# Substitutions in a minibinder against a chagasin domain protein

The target is a proteinase inhibitor I42 chagasin domain-containing protein from Nostocales.

Target sequence: MKKLAYGTVLASCWLTSWVVSSLAVNDIVSSQSVNTKTITVKKAEFGVLRDDSNSMSFIPTSKVPLKEGKRYGWRIQLQDNQNEVTWREILQLPKLPNTWSTASGENFSISPNGREAVTKRTQLANKGVIENFWTIASGDPTGKHTISVYVDDRRIGFFEFEVVSPKKK

Starting minibinder: DEYEIEPDDDVAFIYDEDDDIIKAIELDDEDLRNLFLEFIDGNPDGKLTEEELRAFLEEIRRAREEQ

In silico complex, binder last:
Amino acid sequence: MKKLAYGTVLASCWLTSWVVSSLAVNDIVSSQSVNTKTITVKKAEFGVLRDDSNSMSFIPTSKVPLKEGKRYGWRIQLQDNQNEVTWREILQLPKLPNTWSTASGENFSISPNGREAVTKRTQLANKGVIENFWTIASGDPTGKHTISVYVDDRRIGFFEFEVVSPKKK
Amino acid sequence: DEYEIEPDDDVAFIYDEDDDIIKAIELDDEDLRNLFLEFIDGNPDGKLTEEELRAFLEEIRRAREEQ
Repeated sequence: MKKLAYGTVLASCWLTSWVVSSLAVNDIVSSQSVNTKTITVKKAEFGVLRDDSNSMSFIPTSKVPLKEGKRYGWRIQLQDNQNEVTWREILQLPKLPNTWSTASGENFSISPNGREAVTKRTQLANKGVIENFWTIASGDPTGKHTISVYVDDRRIGFFEFEVVSPKKK
Repeated sequence: DEYEIEPDDDVAFIYDEDDDIIKAIELDDEDLRNLFLEFIDGNPDGKLTEEELRAFLEEIRRAREEQ
């Protein structure tokens, strides 16, 4: 798995959240923030990114093509205006990838069985949006994947998706 | 404008001329998959005009509403 770690400036995308996004918000109720009473999720979506350099078009879907260089990930709109948001992402794979592009460290770690990647990031949530994207790399597995997104100890997003091998004629 | 459709078991991916994904259609029932396969048989090079893409998307929408 190749990690696309940084979305510094993000276009607000108010395009329709779809069925996948609805499943991701089932755990938002518990509040644990010391500085903010409760983080409320307005919208959560998963999908693939268009490669247009000037467009941050987000195509909602739970299917990701296994094509090297294609990007996928999640976008979560928080209801309250936020300054900085520290989130933790757990990406779980159905089997080992050939490589992880980032070594373990303070903000990125790989589980002992090699099938979970934990990313931690503090992000200025411009207009309440946080997001993260991954890039398909050679040797990435097909099959069912999950991404869980936490702020403090609350899961604010949960996305199930499948990486599939597209066929060309 | 020219678009490409890539067949797969459970999803049709549609790309523009720059190989950017513009649409993903989940084929989550057999009638949708059969409709997609018939469409691909009619377009074996996988290339679509905008009008052909619009027609395909309308067929998909209609098939989903009949369920």

All structures and binding outcomes here are computed predictions, not measurements.

## 1. E6T+A24S+N43D

From what the model says, E6T+A24S+N43D likely diminishes binding. In the starting binder, E6 on strand 1 forms a salt bridge with target K67 and rests against P166, A24 on strand 3 meets target T61, and N43 has no steady contact. Threonine cannot keep the salt bridge, but the candidate cannot be placed reliably, so the cause remains open.

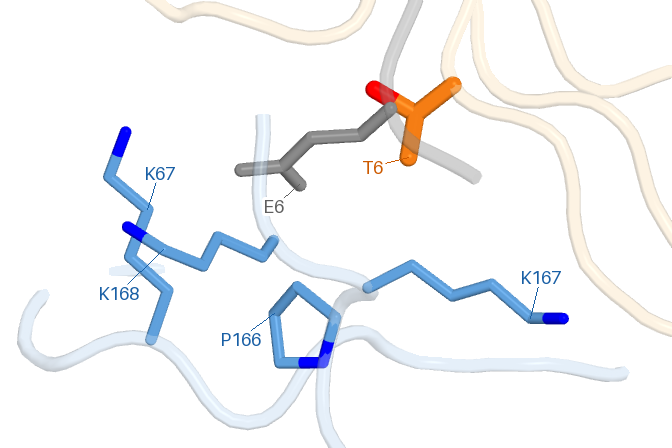
Binder E6T near target K67, P166 and K167, with the old side chain gray, the new one orange and target residues blue. In every panel, a dashed line is a polar contact in that particular model; the discussion ignores those that don't recur across predictions.

## 2. Y15H+P44S+G46R

Our model estimates that Y15H+P44S+G46R weakens binding. Binder Y15, on strand 2, lies against target K67 and K70, and histidine would offer their hydrocarbon stems a smaller, more polar ring. P44 and G46 make no steady target contact but may shape their own loop. No dependable complex emerges to separate these possibilities.

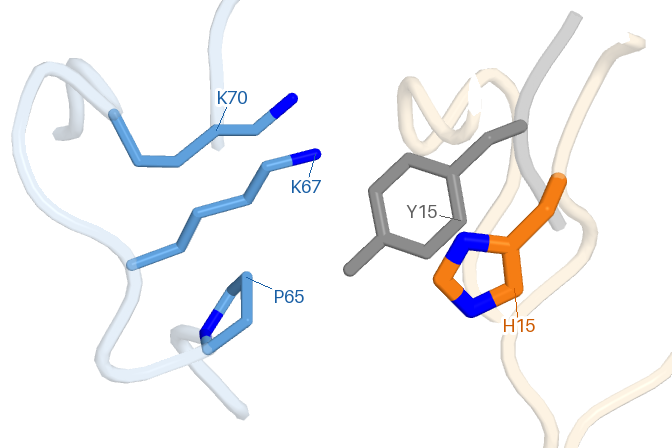
Binder Y15H near target P65, K67 and K70.

## 3. V11A+F13R+D45M

After V11A+F13R+D45M, the binder is predicted to lose affinity relative to the starting design. On binder strand 2, V11 touches target K63, and F13 sits against K63, V64, P65 and V164; loop residue D45 only grazes target K169. Arginine would bring positive charge to a largely nonpolar patch beside a lysine. That is a plausible cost, although the pose is uncertain and the substitutions act together.

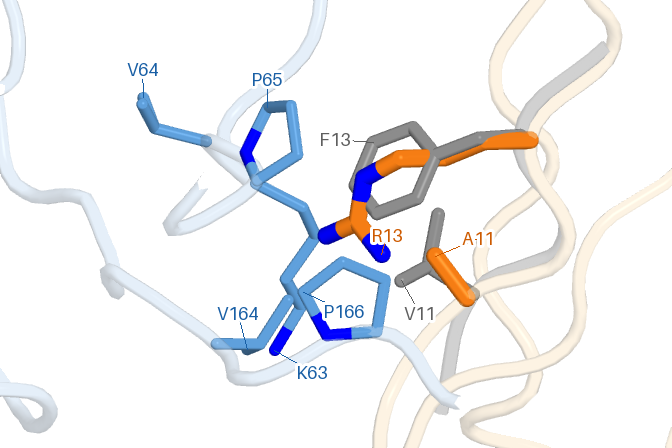
Binder F13R+V11A, laid onto the earlier pose, near target K63, V64, P65 and V164.

## 4. P7Q+D9G

Summary for P7Q+D9G: a predicted setback. Binder P7 leans on target K167 and shares a backbone hydrogen bond with it, while D9, in the following loop, scarcely reaches that lysine. Both substitutions could make this stretch more flexible, but the model finds no trustworthy arrangement in which to check this.

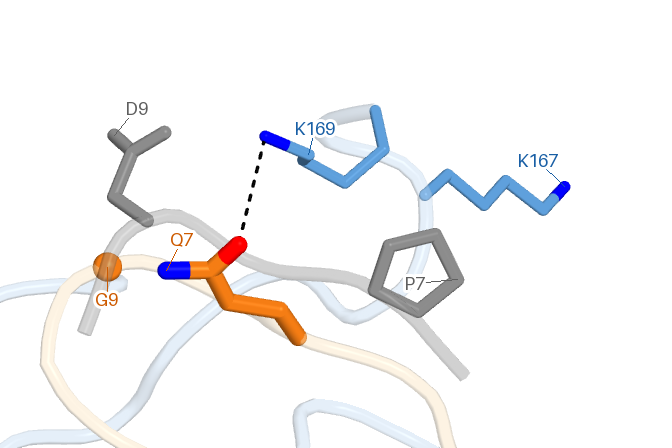
Binder P7Q+D9G near target K167 and K169.

## 5. D20F+E26R

The model suggests that D20F+E26R likely reduces binding. Phenylalanine removes the like-charge pairing of binder loop residue D20 with target D51, but puts a large hydrophobe in polar surroundings. On strand 3, binder E26 hydrogen bonds to target T61 and the S62 backbone, and arginine reverses its charge. Either could hurt, and the binding mode is unresolved.

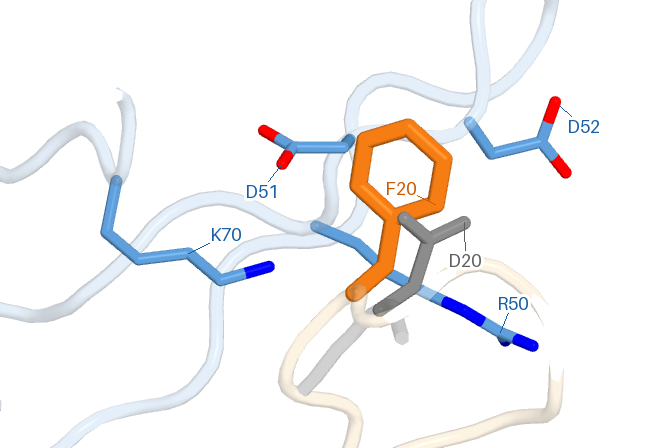
Binder D20F, laid onto the earlier pose, near target R50, D51, D52 and K70.

## 6. D19F+P44E

Our model estimates that D19F+P44E diminishes binding. From the loop after strand 2, binder D19 forms salt bridges with target K67 and K70, and its backbone hydrogen bonds to K70. Phenylalanine cannot pair with these charges, a likely cost. However, the candidate has no reliable placement, and P44E, though outside the interface, may contribute.

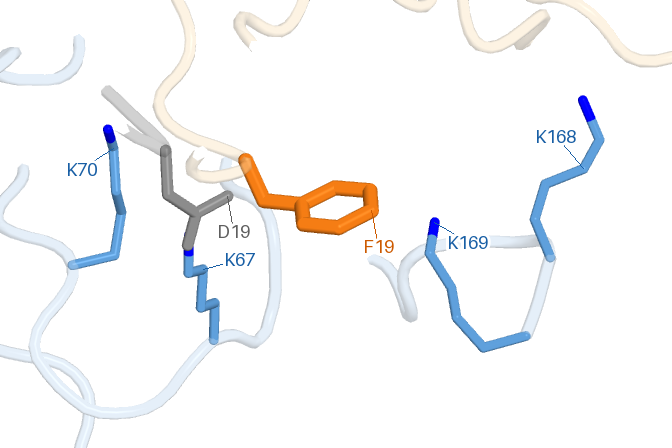
Binder D19F near target K67 and K70.

## 7. D9G

After D9G, the binder is expected to have lower affinity than the starting design, which is still the best design so far. Binder D9 merely brushes target K167, so direct contact explains little. Glycine may loosen the loop between strands 1 and 2, consistent with the model's failure to settle on a pose. This substitution alone could account for candidate 4's result.

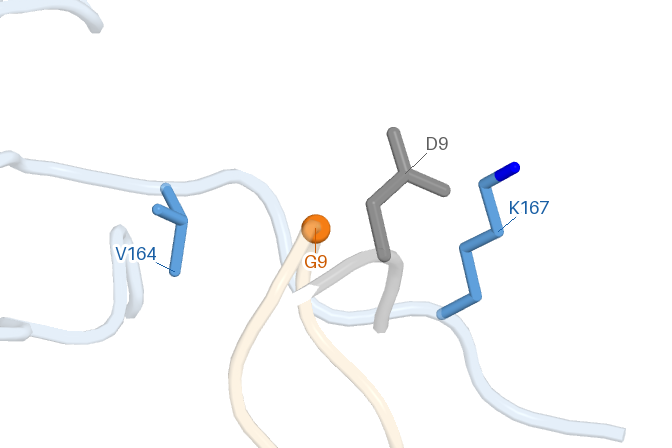
Binder D9G, laid onto the earlier pose, near target V164 and K167.

## 8. D8Y+Y15F+K23A

Summary for D8Y+Y15F+K23A: a predicted improvement. On binder strand 1, D8 touches only target V164, whereas Y8 spreads across P65, V164, S165 and P166. Aromatic rings stack well against proline, making this the likeliest source of the gain, though it is not isolated. Binder F15 keeps the contacts with target K67 and K70 without a hydroxyl, and A23, like K23, just skims target I59. Binder E6 loses touch with target P166. All three substitutions are carried forward.

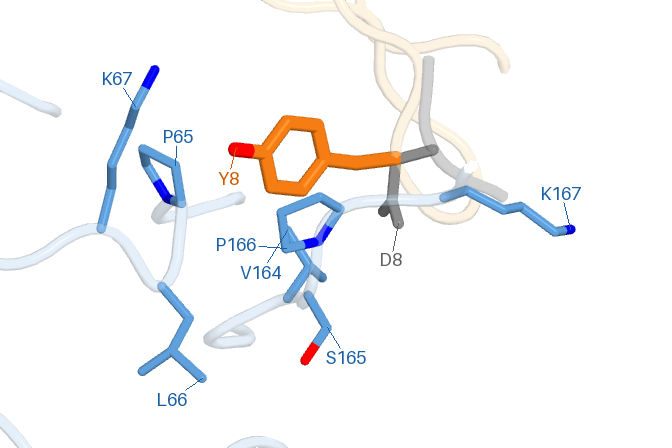
Binder D8Y near target P65, V164, S165 and P166.

## 9. D10E+D20N

From what the model says, D10E+D20N likely enhances binding. Binder loop residue D10 has no steady partner, but the longer E10 forms a salt bridge with target K63. N20 keeps the contact with target D51 while removing a negative charge close to D51 and D52. Binder D9 also gains contact with target V164 and a backbone hydrogen bond with S165. Better charge matching plausibly helps at either position, and both substitutions are kept.

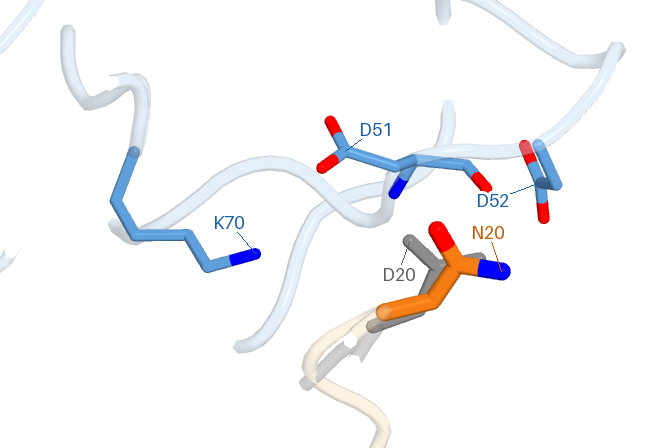
Binder D20N near target D51, D52 and K70.

## 10. Y8L+F13Y+I22W

Our model estimates that Y8L+F13Y+I22W greatly weakens binding. Leucine removes the binder ring covering target P65, V164, S165 and P166, and tyrosine adds a hydroxyl where binder F13 meets target K63, V64 and P65. Tryptophan adds bulk at binder I22, on strand 3, which only grazes target R50 and I59. Disturbing both aromatic contacts may be costly, but no credible complex shows which change matters.

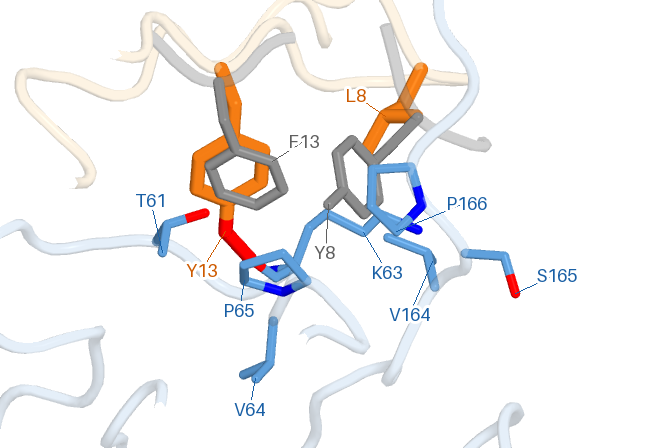
Binder Y8L+F13Y near target K63, V64, P65, V164 and P166.

## 11. D9E+V11L+F13W

After D9E+V11L+F13W, the binder is predicted to lose much affinity relative to the best design so far. Binder D9 adjoins target V164 and S165, V11 meets K63, and F13 covers K63, V64 and P65. Every substitution enlarges a side chain already touching the target. Crowding is a reasonable inference, although the candidate's position cannot be established.

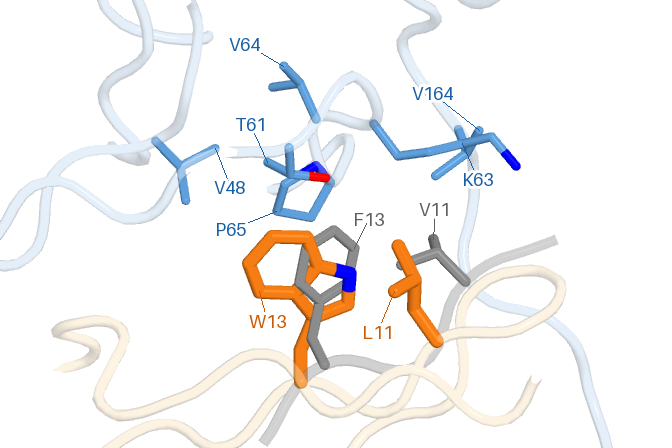
Binder F13W+V11L near target K63, V64, P65 and V164.

## 12. D9G

Summary for D9G, now made in the design from candidate 9: a predicted setback. Binder D9 touches target V164 and shares a backbone hydrogen bond with S165, whereas G9 only brushes K167. Elsewhere, binder E6 loses its salt bridge with target K67, F13 its contact with V64, and E26 its hydrogen bond to S62. Glycine can still make backbone bonds, so these scattered losses suggest a change in the loop's shape or flexibility.

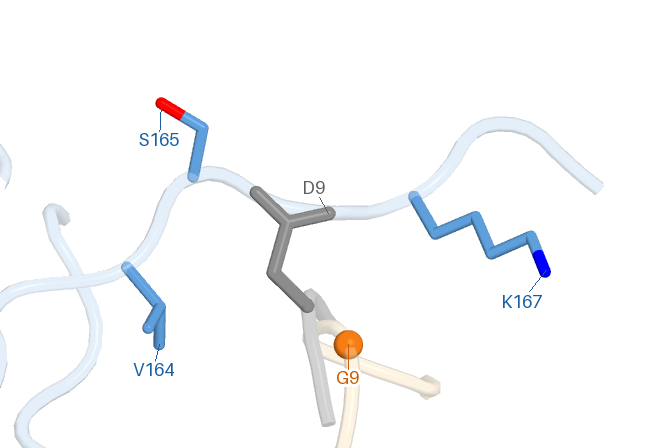
Binder D9G near target V164, S165 and K167.

## 13. F15D

The model indicates that F15D likely diminishes binding. Binder F15 rests against target K67 and K70. Aspartate might seem suited to lysines, yet it hardly reaches K67 and forms no salt bridge. Binder F13 also loses target V64, and binder I21 loses target V48. The position appears to need a broad nonpolar surface against the lysine stems more than an opposite charge.

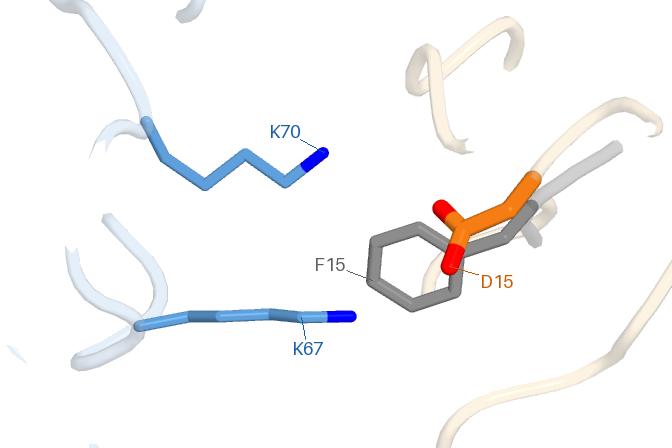
Binder F15D near target K67 and K70.

## 14. V11A

Our model estimates that V11A greatly boosts binding. Alanine still touches target K63, while binder F13 regains target V164 and binder D28 gains a salt bridge with K63. Binder E6 loses its bridge to target K67, D9 its contact with V164, and E26 its bond to S62. The smaller side chain may let the binder seat better, although these mixed changes do not fully explain so large a gain. V11A is carried forward, and its success here suggests that candidate 3 suffered from F13R or D45M.

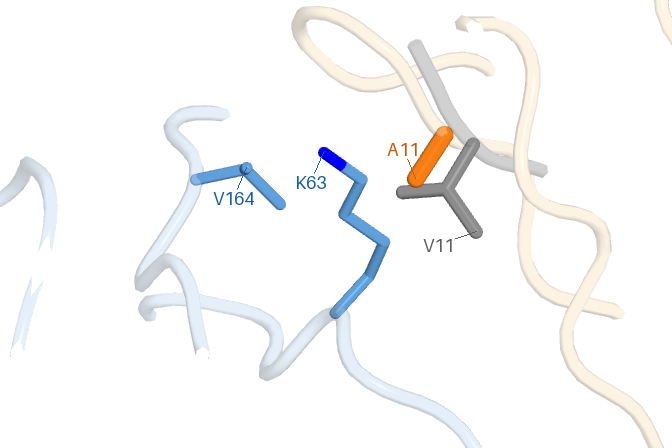
Binder V11A near target K63 and V164.

## 15. N20I+I21A

After N20I+I21A, the binder is expected to fall far below the best design so far in affinity. Binder N20 only skims target D51 and D52, but its loop neighbor I21 nestles against target V48, I59, P65 and K70. Alanine would leave much of this nonpolar patch uncovered. That seems the likelier cost, though isoleucine may also suit position 20 poorly, and the modelled complex is too uncertain to decide.

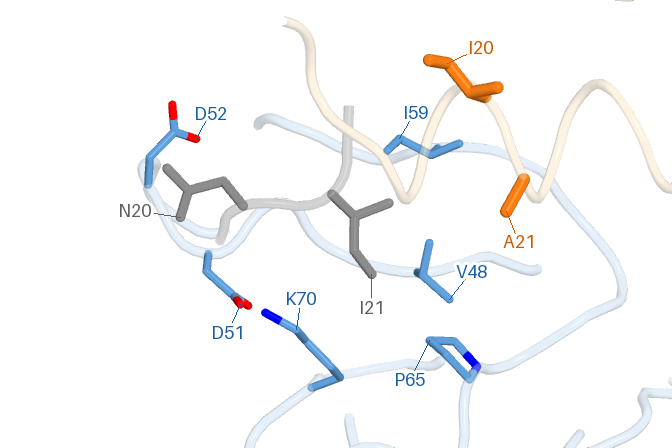
Binder I21A+N20I, laid onto the earlier pose, near target V48, D51, I59, P65 and K70.

## 16. Y8N

Summary for Y8N: a large predicted setback. Binder N8 hydrogen bonds to the backbone of target S165 but gives up the ring's coverage of P65, V164, S165 and P166. The backbone bonds from binder P7 and D9 to target K167 and S165 disappear, as does binder I21's contact with target K70. New contacts from binder E6 to target K67 and P166, and from E10 to V164, do not compensate. The tyrosine thus appears to hold this stretch in place, supporting its proposed role in candidate 8.

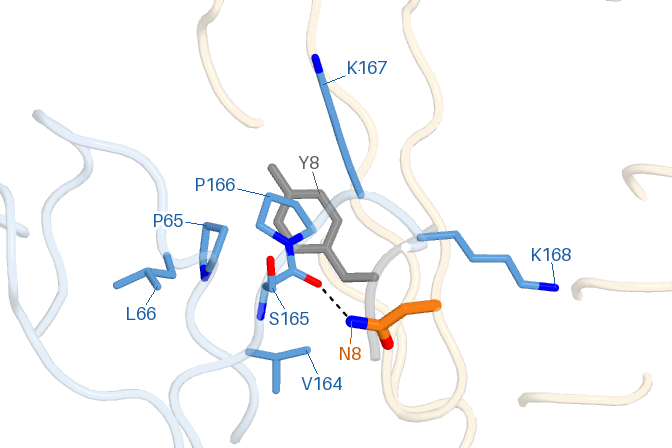
Binder Y8N near target P65, V164, S165 and P166.

## 17. E2R+P7Q+E50D

From what the model says, E2R+P7Q+E50D likely has little effect on binding. Binder positions 2, in a loop, and 50, in helix 2, have no steady target contact before or after. Binder Q7 keeps both the packing and the backbone hydrogen bond with target K167, so proline appears dispensable here. Binder E6 regains its salt bridge with target K67 without evident benefit. The substitutions are not kept.

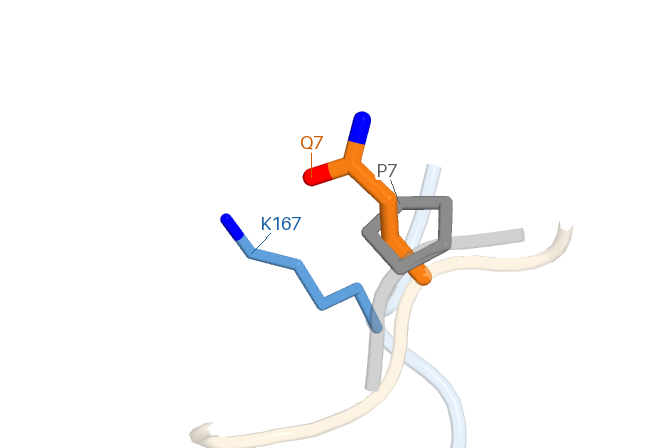
Binder P7Q near target K167.

## 18. F15V+N20D+E26N

Our model estimates that F15V+N20D+E26N diminishes binding. Binder V15 loses the ring's contact with target K67. D20 touches target R50 but restores negative charge to a loop that borders target D51 and D52. N26 still meets target K63 but lacks the hydrogen bond to T61. Binder E6 regains its bridge to target K67, while I21 loses target I59 and D28 approaches the like-charged target E162. Any of the substitutions could contribute, and none is kept.

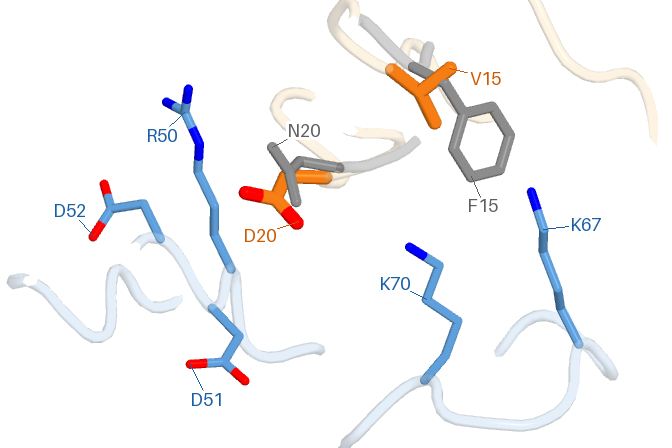
Binder N20D+F15V near target R50, D51, D52, K67 and K70.

## What the predictions favor

The best design overall is candidate 14, carrying D8Y+D10E+V11A+Y15F+D20N+K23A. Its modelled interface is confident, and it is predicted to bind far better than the starting design.

Final sequence: DEYEIEPYDEAAFIFDEDDNIIAAIELDDEDLRNLFLEFIDGNPDGKLTEEELRAFLEEIRRAREEQ

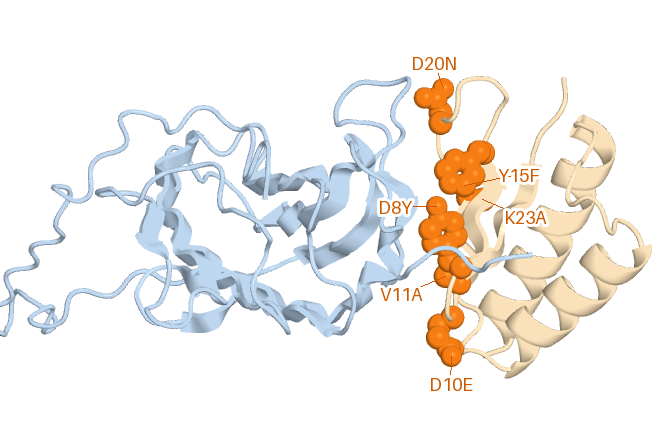
The final complex, with the target pale blue, the binder pale orange and side chains that differ from the start as orange spheres.

The predictions favor nonpolar coverage around target P65: binder Y8 over P65 and V164 to P166, F13 over K63 to P65 and V164, and I21 against V48, I59, P65 and K70. They also favor an aromatic ring at binder position 15, against target K67, and a small alanine at position 11, beside K63. Single substitutions support the choices at 8, 11 and 15, whereas the case for F13 and I21 rests on contacts and combined changes.

Around this core, the modelled binder pairs D19 with target K67 and K70, and D28 with K63, while E26 hydrogen bonds to T61. Binder positions 7 and 9 supply backbone bonds to target K167 and S165. Neutral, polar N20 appears to suit the acidic target D51 and D52, although it arrives together with E10, whose salt bridge is absent from the final complex.

The predictions disfavor glycine at binder position 9 and small polar replacements for the rings at 8 and 15. Less certainly, they argue against added bulk at 11, added bulk or charge at 13, trimming I21 and removing the charge of D19.